Substitutions in a minibinder against a Flavonifractor protein

The target is a DUF3599 domain-containing protein from Flavonifractor, possibly just one domain of it.

Target sequence: MNRTLLGTMLRRYGQSVTVTDCDGGQTDTRAFVQPILERGETDLQVHPTPLGTRRGDRYLYLGAAEVPLRAGDRVEGLGLTFRVQTAQPIPVGDAISHWWAILRVKGETEP

Starting binder, 66 residues: SISLEEAVRILEEIVREDSDDMKERIYRLASRLSERQLERLLLYALRHIGDERAIRYISTYIAENQ

Predicted complex (target, then binder):
């Protein structure tokens, strides 16, 4: 994890997650994983907020530059399993600063 | 300079209005903030706003200016 403000924030305030790639390789990392506010879109699971409703199955991921994500990867954290719907590196100059992704809850409930 | 409370109010307005120039308005807001204020604004957006575009623009601004 780099020494940037975002890196420090991830380390201090992020959640512990495990990323599993398509080859089964697992990486433990720190990331922001937060529910997404949805406006006007249809979904059976919604959670009201001061600015509107939040769908229960879409999550934002903001994570460390050294942990790449691809669509279809799995993310485990918050007691949930997610699938990466889309992912992109955020470049700053000649380097990747962080990864930004949209996750979908796939639900992994163990009684 | 502006206070964190004012910055939060402006950010909420920008998200509520949902105009095509959201990025430009967020960058203009961010340019008026200290590093500490930007950290707090991003944390607020993550915890209380949940708009993925706003979070993306704030975090990208931070990365470009650190």
């Amino acid at each position: 994890m780099n020494r940037t403000l975002l890196g420090t924030m991830l380390r201090r305030y992020g959640q512990s997650v495990t990323v599993t790639d398509c080859d089964g390789g697992q990486t433990d990392t720190r990331a922001f994983v937060q529910p997404i506010l949805e406006r006007g879109e249809t979904d059976l699971q919604v959670h009201p907020t001061p600015l509107g409703t939040r769908r229960g199955d879409r999550y934002l991921y903001l994570g460390a530059a050294e942990v790449p994500l691809r669509a279809g990867d799995r993310v485990e954290g918050l007691g949930l399993t997610f699938r990466v719907q889309t992912a992109q590196p955020i470049p700053v100059g000649d380097a990747i600063s962080h990864w930004w992704a949209i996750l979908r809850v796939k639900g992994e409930t163990e009684p | 300079s502006i206070s964190l409370e004012e910055a939060v109010r402006i950010l909420e307005e920008i998200v509520r209005e949902d105009s095509d120039d959201m990025k430009e308005r967020i960058y203009r807001l961010a340019s008026r903030l200290s590093e500490r204020q930007l950290e707090r604004l991003l944390l607020y957006a993550l915890r209380h706003i949940g708009d993925e575009r706003a979070i993306r623009y704030i975090s990208t601004y931070i990365a470009e200016n650190q």

The site spans a helical stretch bearing Leu5, Leu6, Met9 and Tyr13, strands bearing Phe32, Gln34, Leu60, Ile90 and Trp100, and nearby loops. All structures and outcomes here are computed predictions, and none has been measured. Each candidate carries substitutions in the binder and is compared with the parent, the best design so far.

Binder Ile55 rests against target Leu60. Would p.Ile55Tyr be an upgrade for binding? No, a large predicted downgrade. The candidate has no reliable placement on the target, perhaps because the ring is too bulky here.

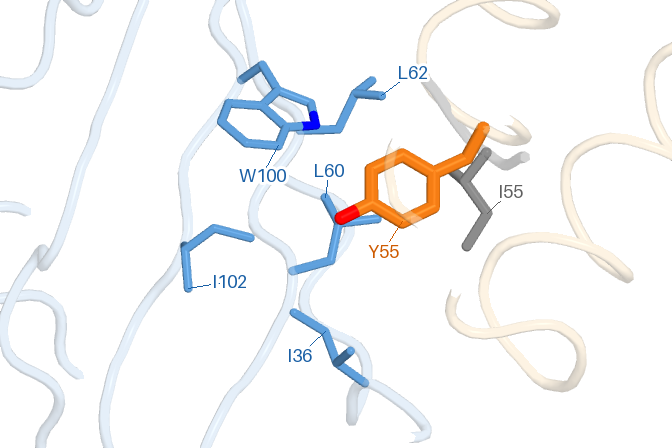
p.Ile55Tyr near target Leu60 and Trp100, with the old side chain gray, the new one orange and target residues blue. The close-ups each come from a single predicted structure, whose polar contacts are dashed; the text counts only contacts that most of the models share.

Now p.Ile55Tyr is paired with p.Ile49Thr, at a residue that grazes target Leu37. True or false: this candidate binds less well than the parent. True, it is predicted to bind far less well. Tyr55 touches target Leu60, but Thr49 has no steady partner, and binder Gly50 loses its backbone hydrogen bond to target Leu37. Tyr55 is damaging alone, so it may explain this loss too.

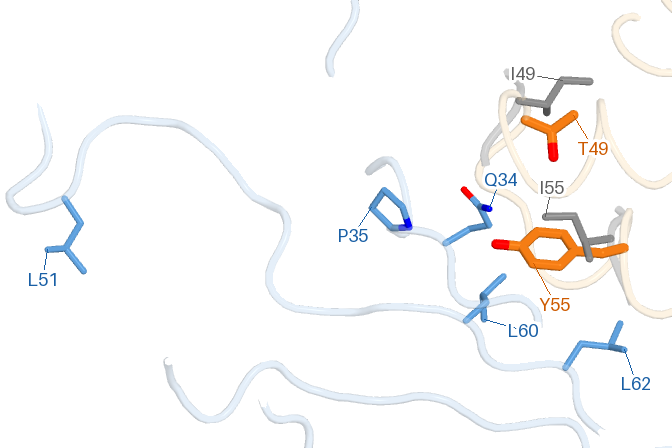
p.Ile55Tyr and p.Ile49Thr with target Gln34, Leu51 and Leu60.

Binder Glu12, in the first helix, has no steady target contact. Does p.Glu12Val make the association less stable? No, the modelled association becomes more stable, and this candidate becomes the parent. Val12 has no steady contact either, so contacts do not explain the gain.

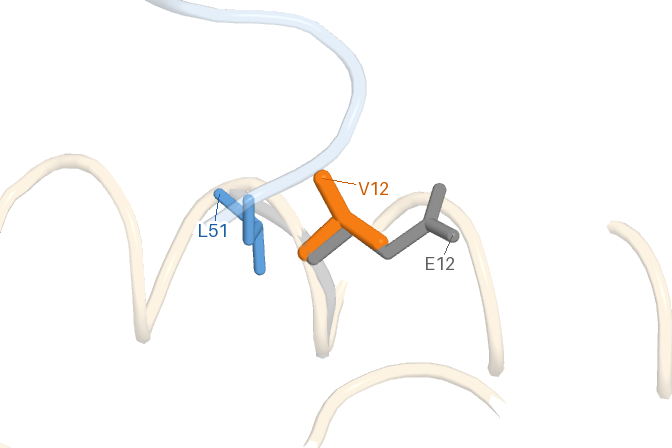
p.Glu12Val with target Leu51.

In the binder's third helix, Leu42 lies against target Met9, and Leu46 against target Phe32 and Gln34. Would you keep or drop a candidate with p.Leu42Lys and p.Leu46Phe? Drop it; predicted binding suffers badly, and no dependable pose emerges. A charge beside methionine, crowding by the larger ring, or both could be responsible.

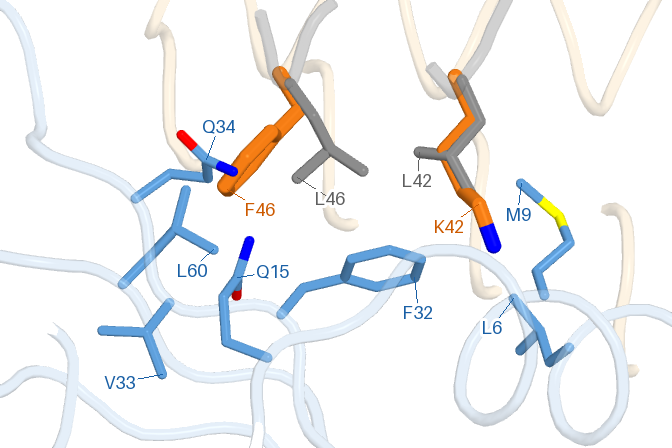
p.Leu42Lys and p.Leu46Phe, laid onto the parent's pose, with target Met9, Phe32 and Gln34.

Binder Arg47 only brushes target Tyr13, while Ile55 now meets target Leu60 and Trp100. Would p.Arg47Tyr with p.Ile55Val be an upgrade? Yes, a predicted upgrade, and both are carried forward. Tyr47 hydrogen-bonds to target Gln15 and the Tyr13 backbone, and lies against Phe32 and Gln34. Val55 touches target Leu60 and Leu62. Tyrosine's ring and hydroxyl plausibly suit this partly polar patch, while valine stays compact, but neither can be credited separately.

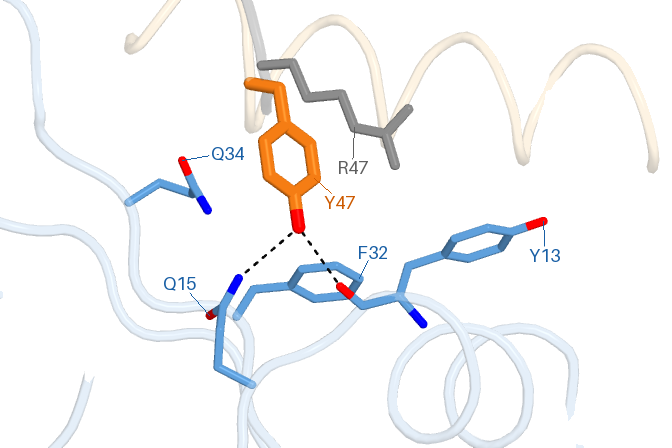
p.Arg47Tyr with target Tyr13, Gln15, Phe32 and Gln34.

In the fourth helix, binder Ser59 touches target Leu62 and hydrogen-bonds to His98, while binder Ile62 covers target Leu5 and Leu6. True or false: p.Ser59Arg with p.Ile62Val weakens binding. True, the predicted loss is large, with no trustworthy pose. Arginine may not fit where serine sits, and valine may cover the leucines less fully; their effects cannot be separated.

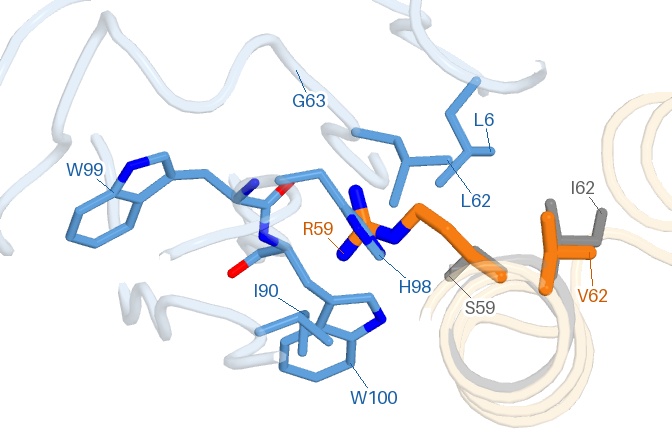
p.Ser59Arg and p.Ile62Val, laid onto the parent's pose, with target Leu6, Leu62 and His98.

Binder Leu46 contacts target Phe32 and Gln34, and Ile62 contacts target Leu5 and Leu6. Do p.Leu46Ile and p.Ile62Lys together make the association less stable? Yes, it is predicted to become less stable. Ile46 keeps both partners, while Lys62 trades target Leu6 for Met9. A charge on this oily patch is a plausible cause, though isoleucine's different branching could also matter.

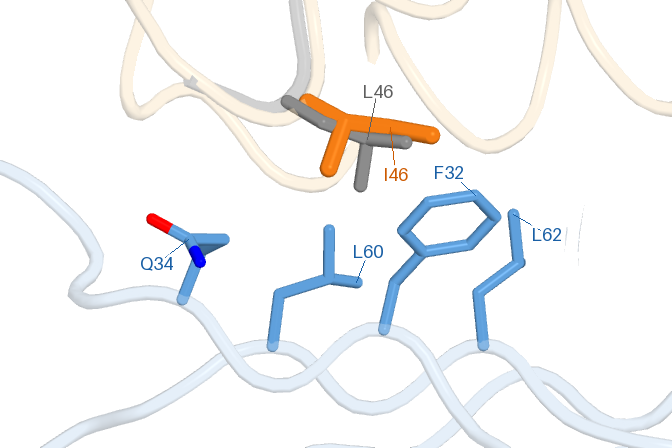
p.Leu46Ile with target Phe32, Gln34, Leu60 and Leu62.

The binder's last residue, Gln66, sits against target Thr4. Would you keep or drop p.Gln66Leu? Either way; predicted binding hardly shifts, so the parent stays. Leu66 only skims target Leu5, suggesting that the chain end buries little of a hydrophobic side chain.

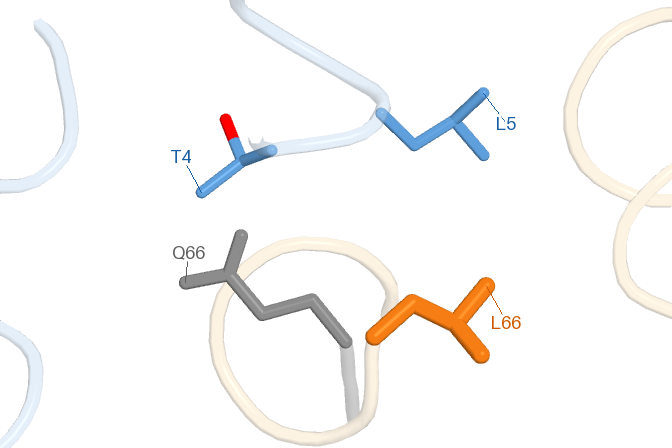
p.Gln66Leu with target Thr4 and Leu5.

Binder Arg56 hydrogen-bonds to target Gln88 and lies across Ile90 and Trp100. Suppose someone swapped in p.Arg56Phe: is that an upgrade? Yes, a predicted upgrade, giving a new parent. Phe56 gives up the hydrogen bond but keeps both nonpolar partners, and binder Val55 now reaches target Trp100. An uncharged aromatic ring probably suits this hydrophobic surface better than arginine does.

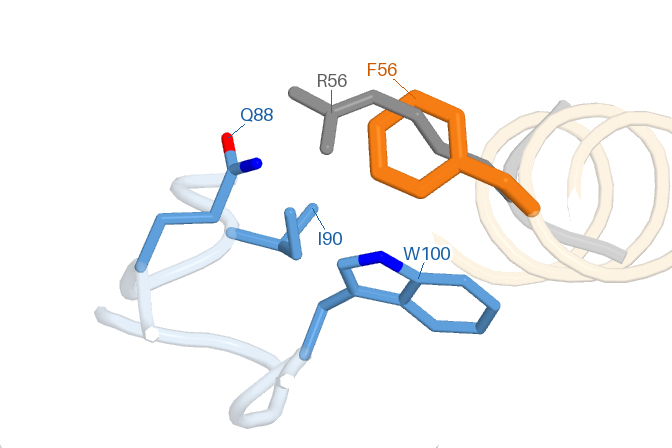
p.Arg56Phe with target Gln88, Ile90 and Trp100.

Binder Glu39 leans on target Leu5 and Met9, and binder Ile49 lightly touches target Leu37, Thr49 and Leu51. True or false: with p.Glu39Arg and p.Ile49Gly, the binder no longer binds as well. True, predicted binding is far weaker. The new arginine keeps both partners, while Gly49 grazes only target Leu37. Contacts explain little here; the charge reversal could matter, or glycine could loosen the end of the third helix.

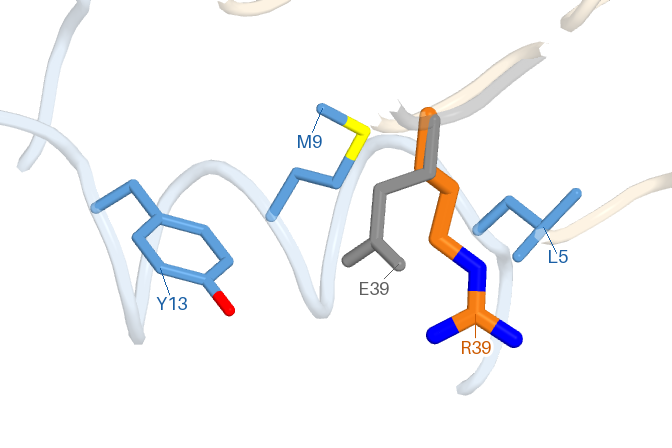
p.Glu39Arg with target Leu5, Met9 and Tyr13.

Binder Glu64 just reaches target Val92. Does p.Glu64Arg make the association less stable? No, computed stability is about the same, and the parent stays. Arg64 makes the same faint contact, so charge seems to matter little at this edge.

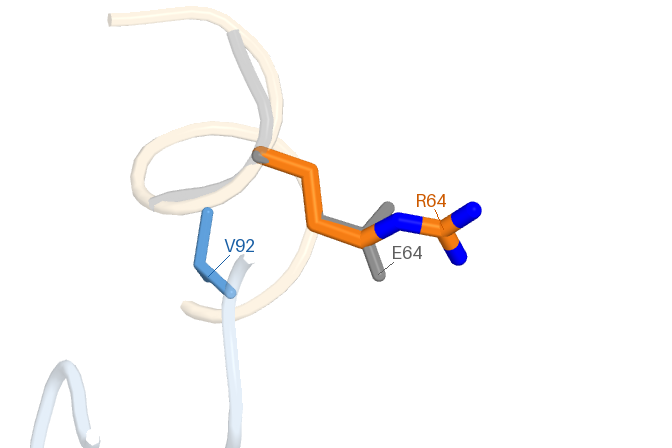
p.Glu64Arg with target Val92.

In the current parent, Gln66 lies against target Thr4 and hydrogen-bonds to it and to the Leu5 backbone. Would you keep or drop p.Gln66Thr? Either way; expected binding is much the same, and Gln66 stays. Thr66 rests on target Leu5 without those bonds, which may be worth little where water can replace them.

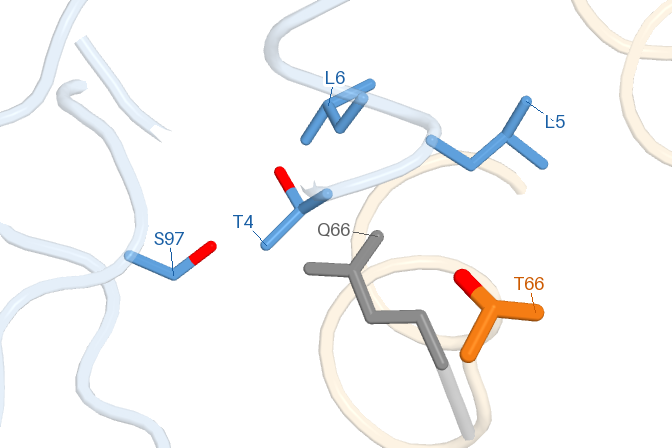
p.Gln66Thr with target Thr4, Leu5, Leu6 and Ser97.

Binder Ala63 makes slight contact with target Leu6, Val92, Ser97 and His98. Would p.Ala63Tyr be an upgrade? No, a steep predicted downgrade, leaving the binder without a convincing pose. Those neighbors probably enclose a space too small for a ring.

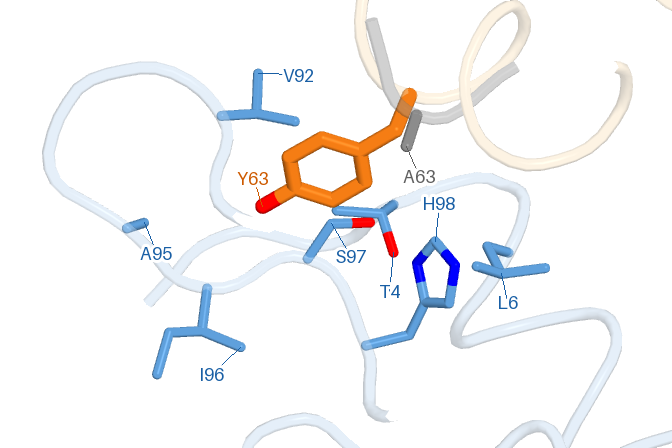
p.Ala63Tyr with target Leu6, Val92, Ser97 and His98.

Binder Arg16 lies against target Leu51. True or false: p.Arg16Tyr weakens binding. False; it is predicted to bind about as well, and the parent stays. Tyr16 has no steady target contact, which suggests that arginine's contact contributes little.

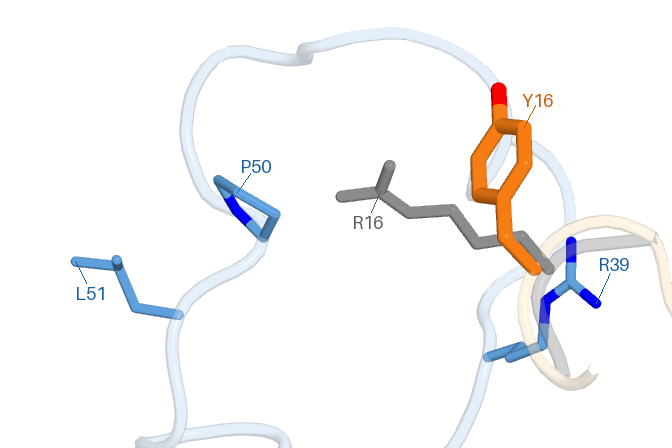
p.Arg16Tyr with target Arg39, Pro50 and Leu51.

Consider again binder Ala63, loosely ringed by target Leu6, Val92, Ser97 and His98. Does p.Ala63Leu make the association less stable? Yes, much less stable in the prediction. Leu63 presses on target Leu6 and Ser97, but binder Phe56 loses target Ile90, and Gln66 loses its bond to the target Leu5 backbone. As with tyrosine, the extra bulk probably displaces the helix, despite the new contacts.

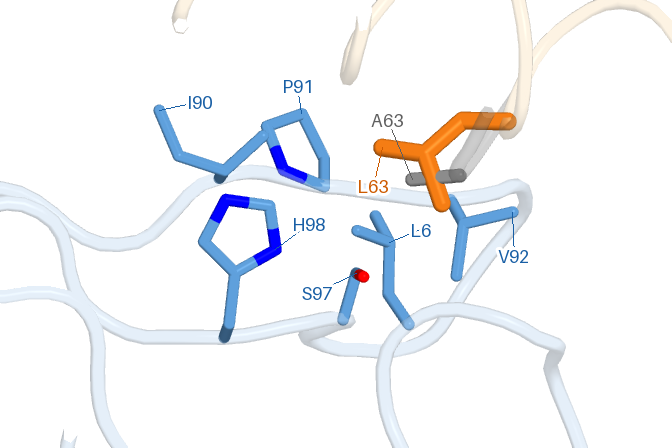
p.Ala63Leu with target Leu6, Val92, Ser97 and His98.

Binder Thr60 brushes target Ile90. Would you keep or drop p.Thr60Trp? Either way; modelled binding barely moves, so Thr60 stays. Trp60 lies on target Ile90 and Pro91 and hydrogen-bonds to the Pro91 backbone. Meanwhile binder Glu52 loses target Leu60 and Val55 loses target Trp100, so gains and losses may cancel.

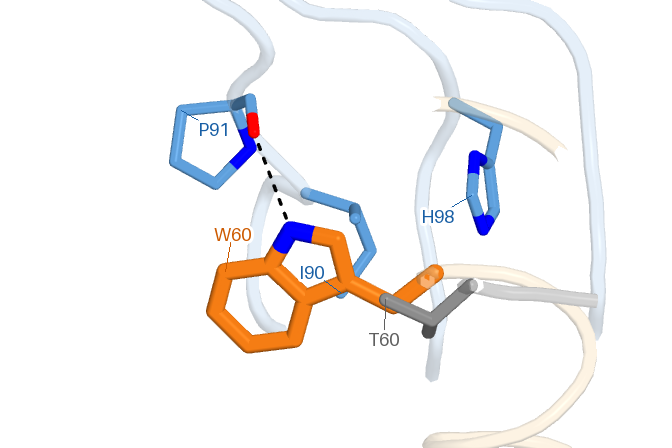
p.Thr60Trp with target Ile90, Pro91 and His98.

Binder Glu64 makes only glancing contact with target Val92. Would p.Glu64Trp be an upgrade? No, the prediction is more of a wash, and the parent stays. Trp64 settles against target Val92, but this rim position is probably too exposed for the ring to add much.

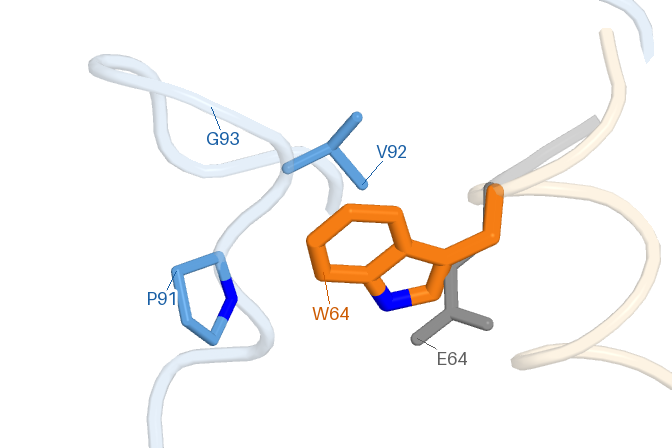
p.Glu64Trp with target Pro91, Val92 and Gly93.

The best design carries p.Glu12Val, p.Arg47Tyr, p.Ile55Val and p.Arg56Phe. It is predicted to bind far better than the starting binder, with a confidently modelled interface.

Final sequence: SISLEEAVRILVEIVREDSDDMKERIYRLASRLSERQLERLLLYALYHIGDERAVFYISTYIAENQ

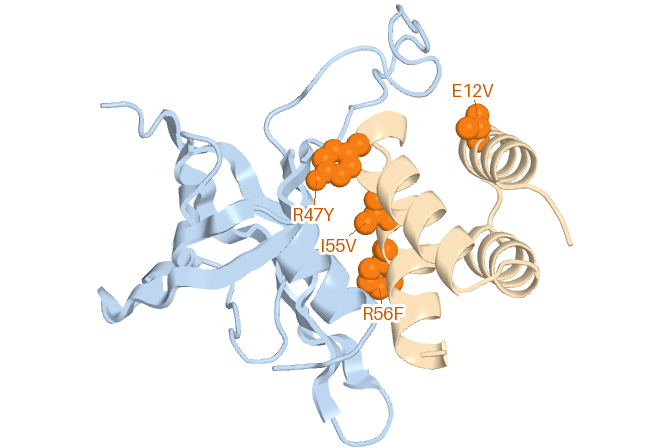
The final complex, with the target pale blue, the binder pale orange and the substituted side chains as orange spheres.

For this target, the predictions favor a closely fitted, mostly hydrophobic face on the binder's third and fourth helices. Binder Leu42, Leu43 and Ile62, along with Glu39, cover the target's Leu5, Leu6, Met9 and Tyr13, and Leu46 covers Phe32 and Gln34. The favored design has an aromatic hydrogen-bonding residue at binder position 47, a compact aliphatic one at 55, and a nonpolar ring at 56 over target Ile90 and Trp100. It also retains polar anchors: binder Gly50 bonds to the target Leu37 backbone, and binder Asp51 and Glu52 form salt bridges with target Arg39 and Arg58, respectively. Valine is favored over glutamate at binder position 12, for reasons that remain unclear.

The predictions most clearly disfavor tyrosine at binder position 55 and bulky replacements for Ala63. Positive charge at 39, 42, 59 or 62, changes to Leu46 or Ile49, and valine at 62 are also suspect, though each appears only in paired substitutions. Binder positions 16, 60, 64 and 66 tolerate the changes tried without predicted benefit, even where those changes add contacts.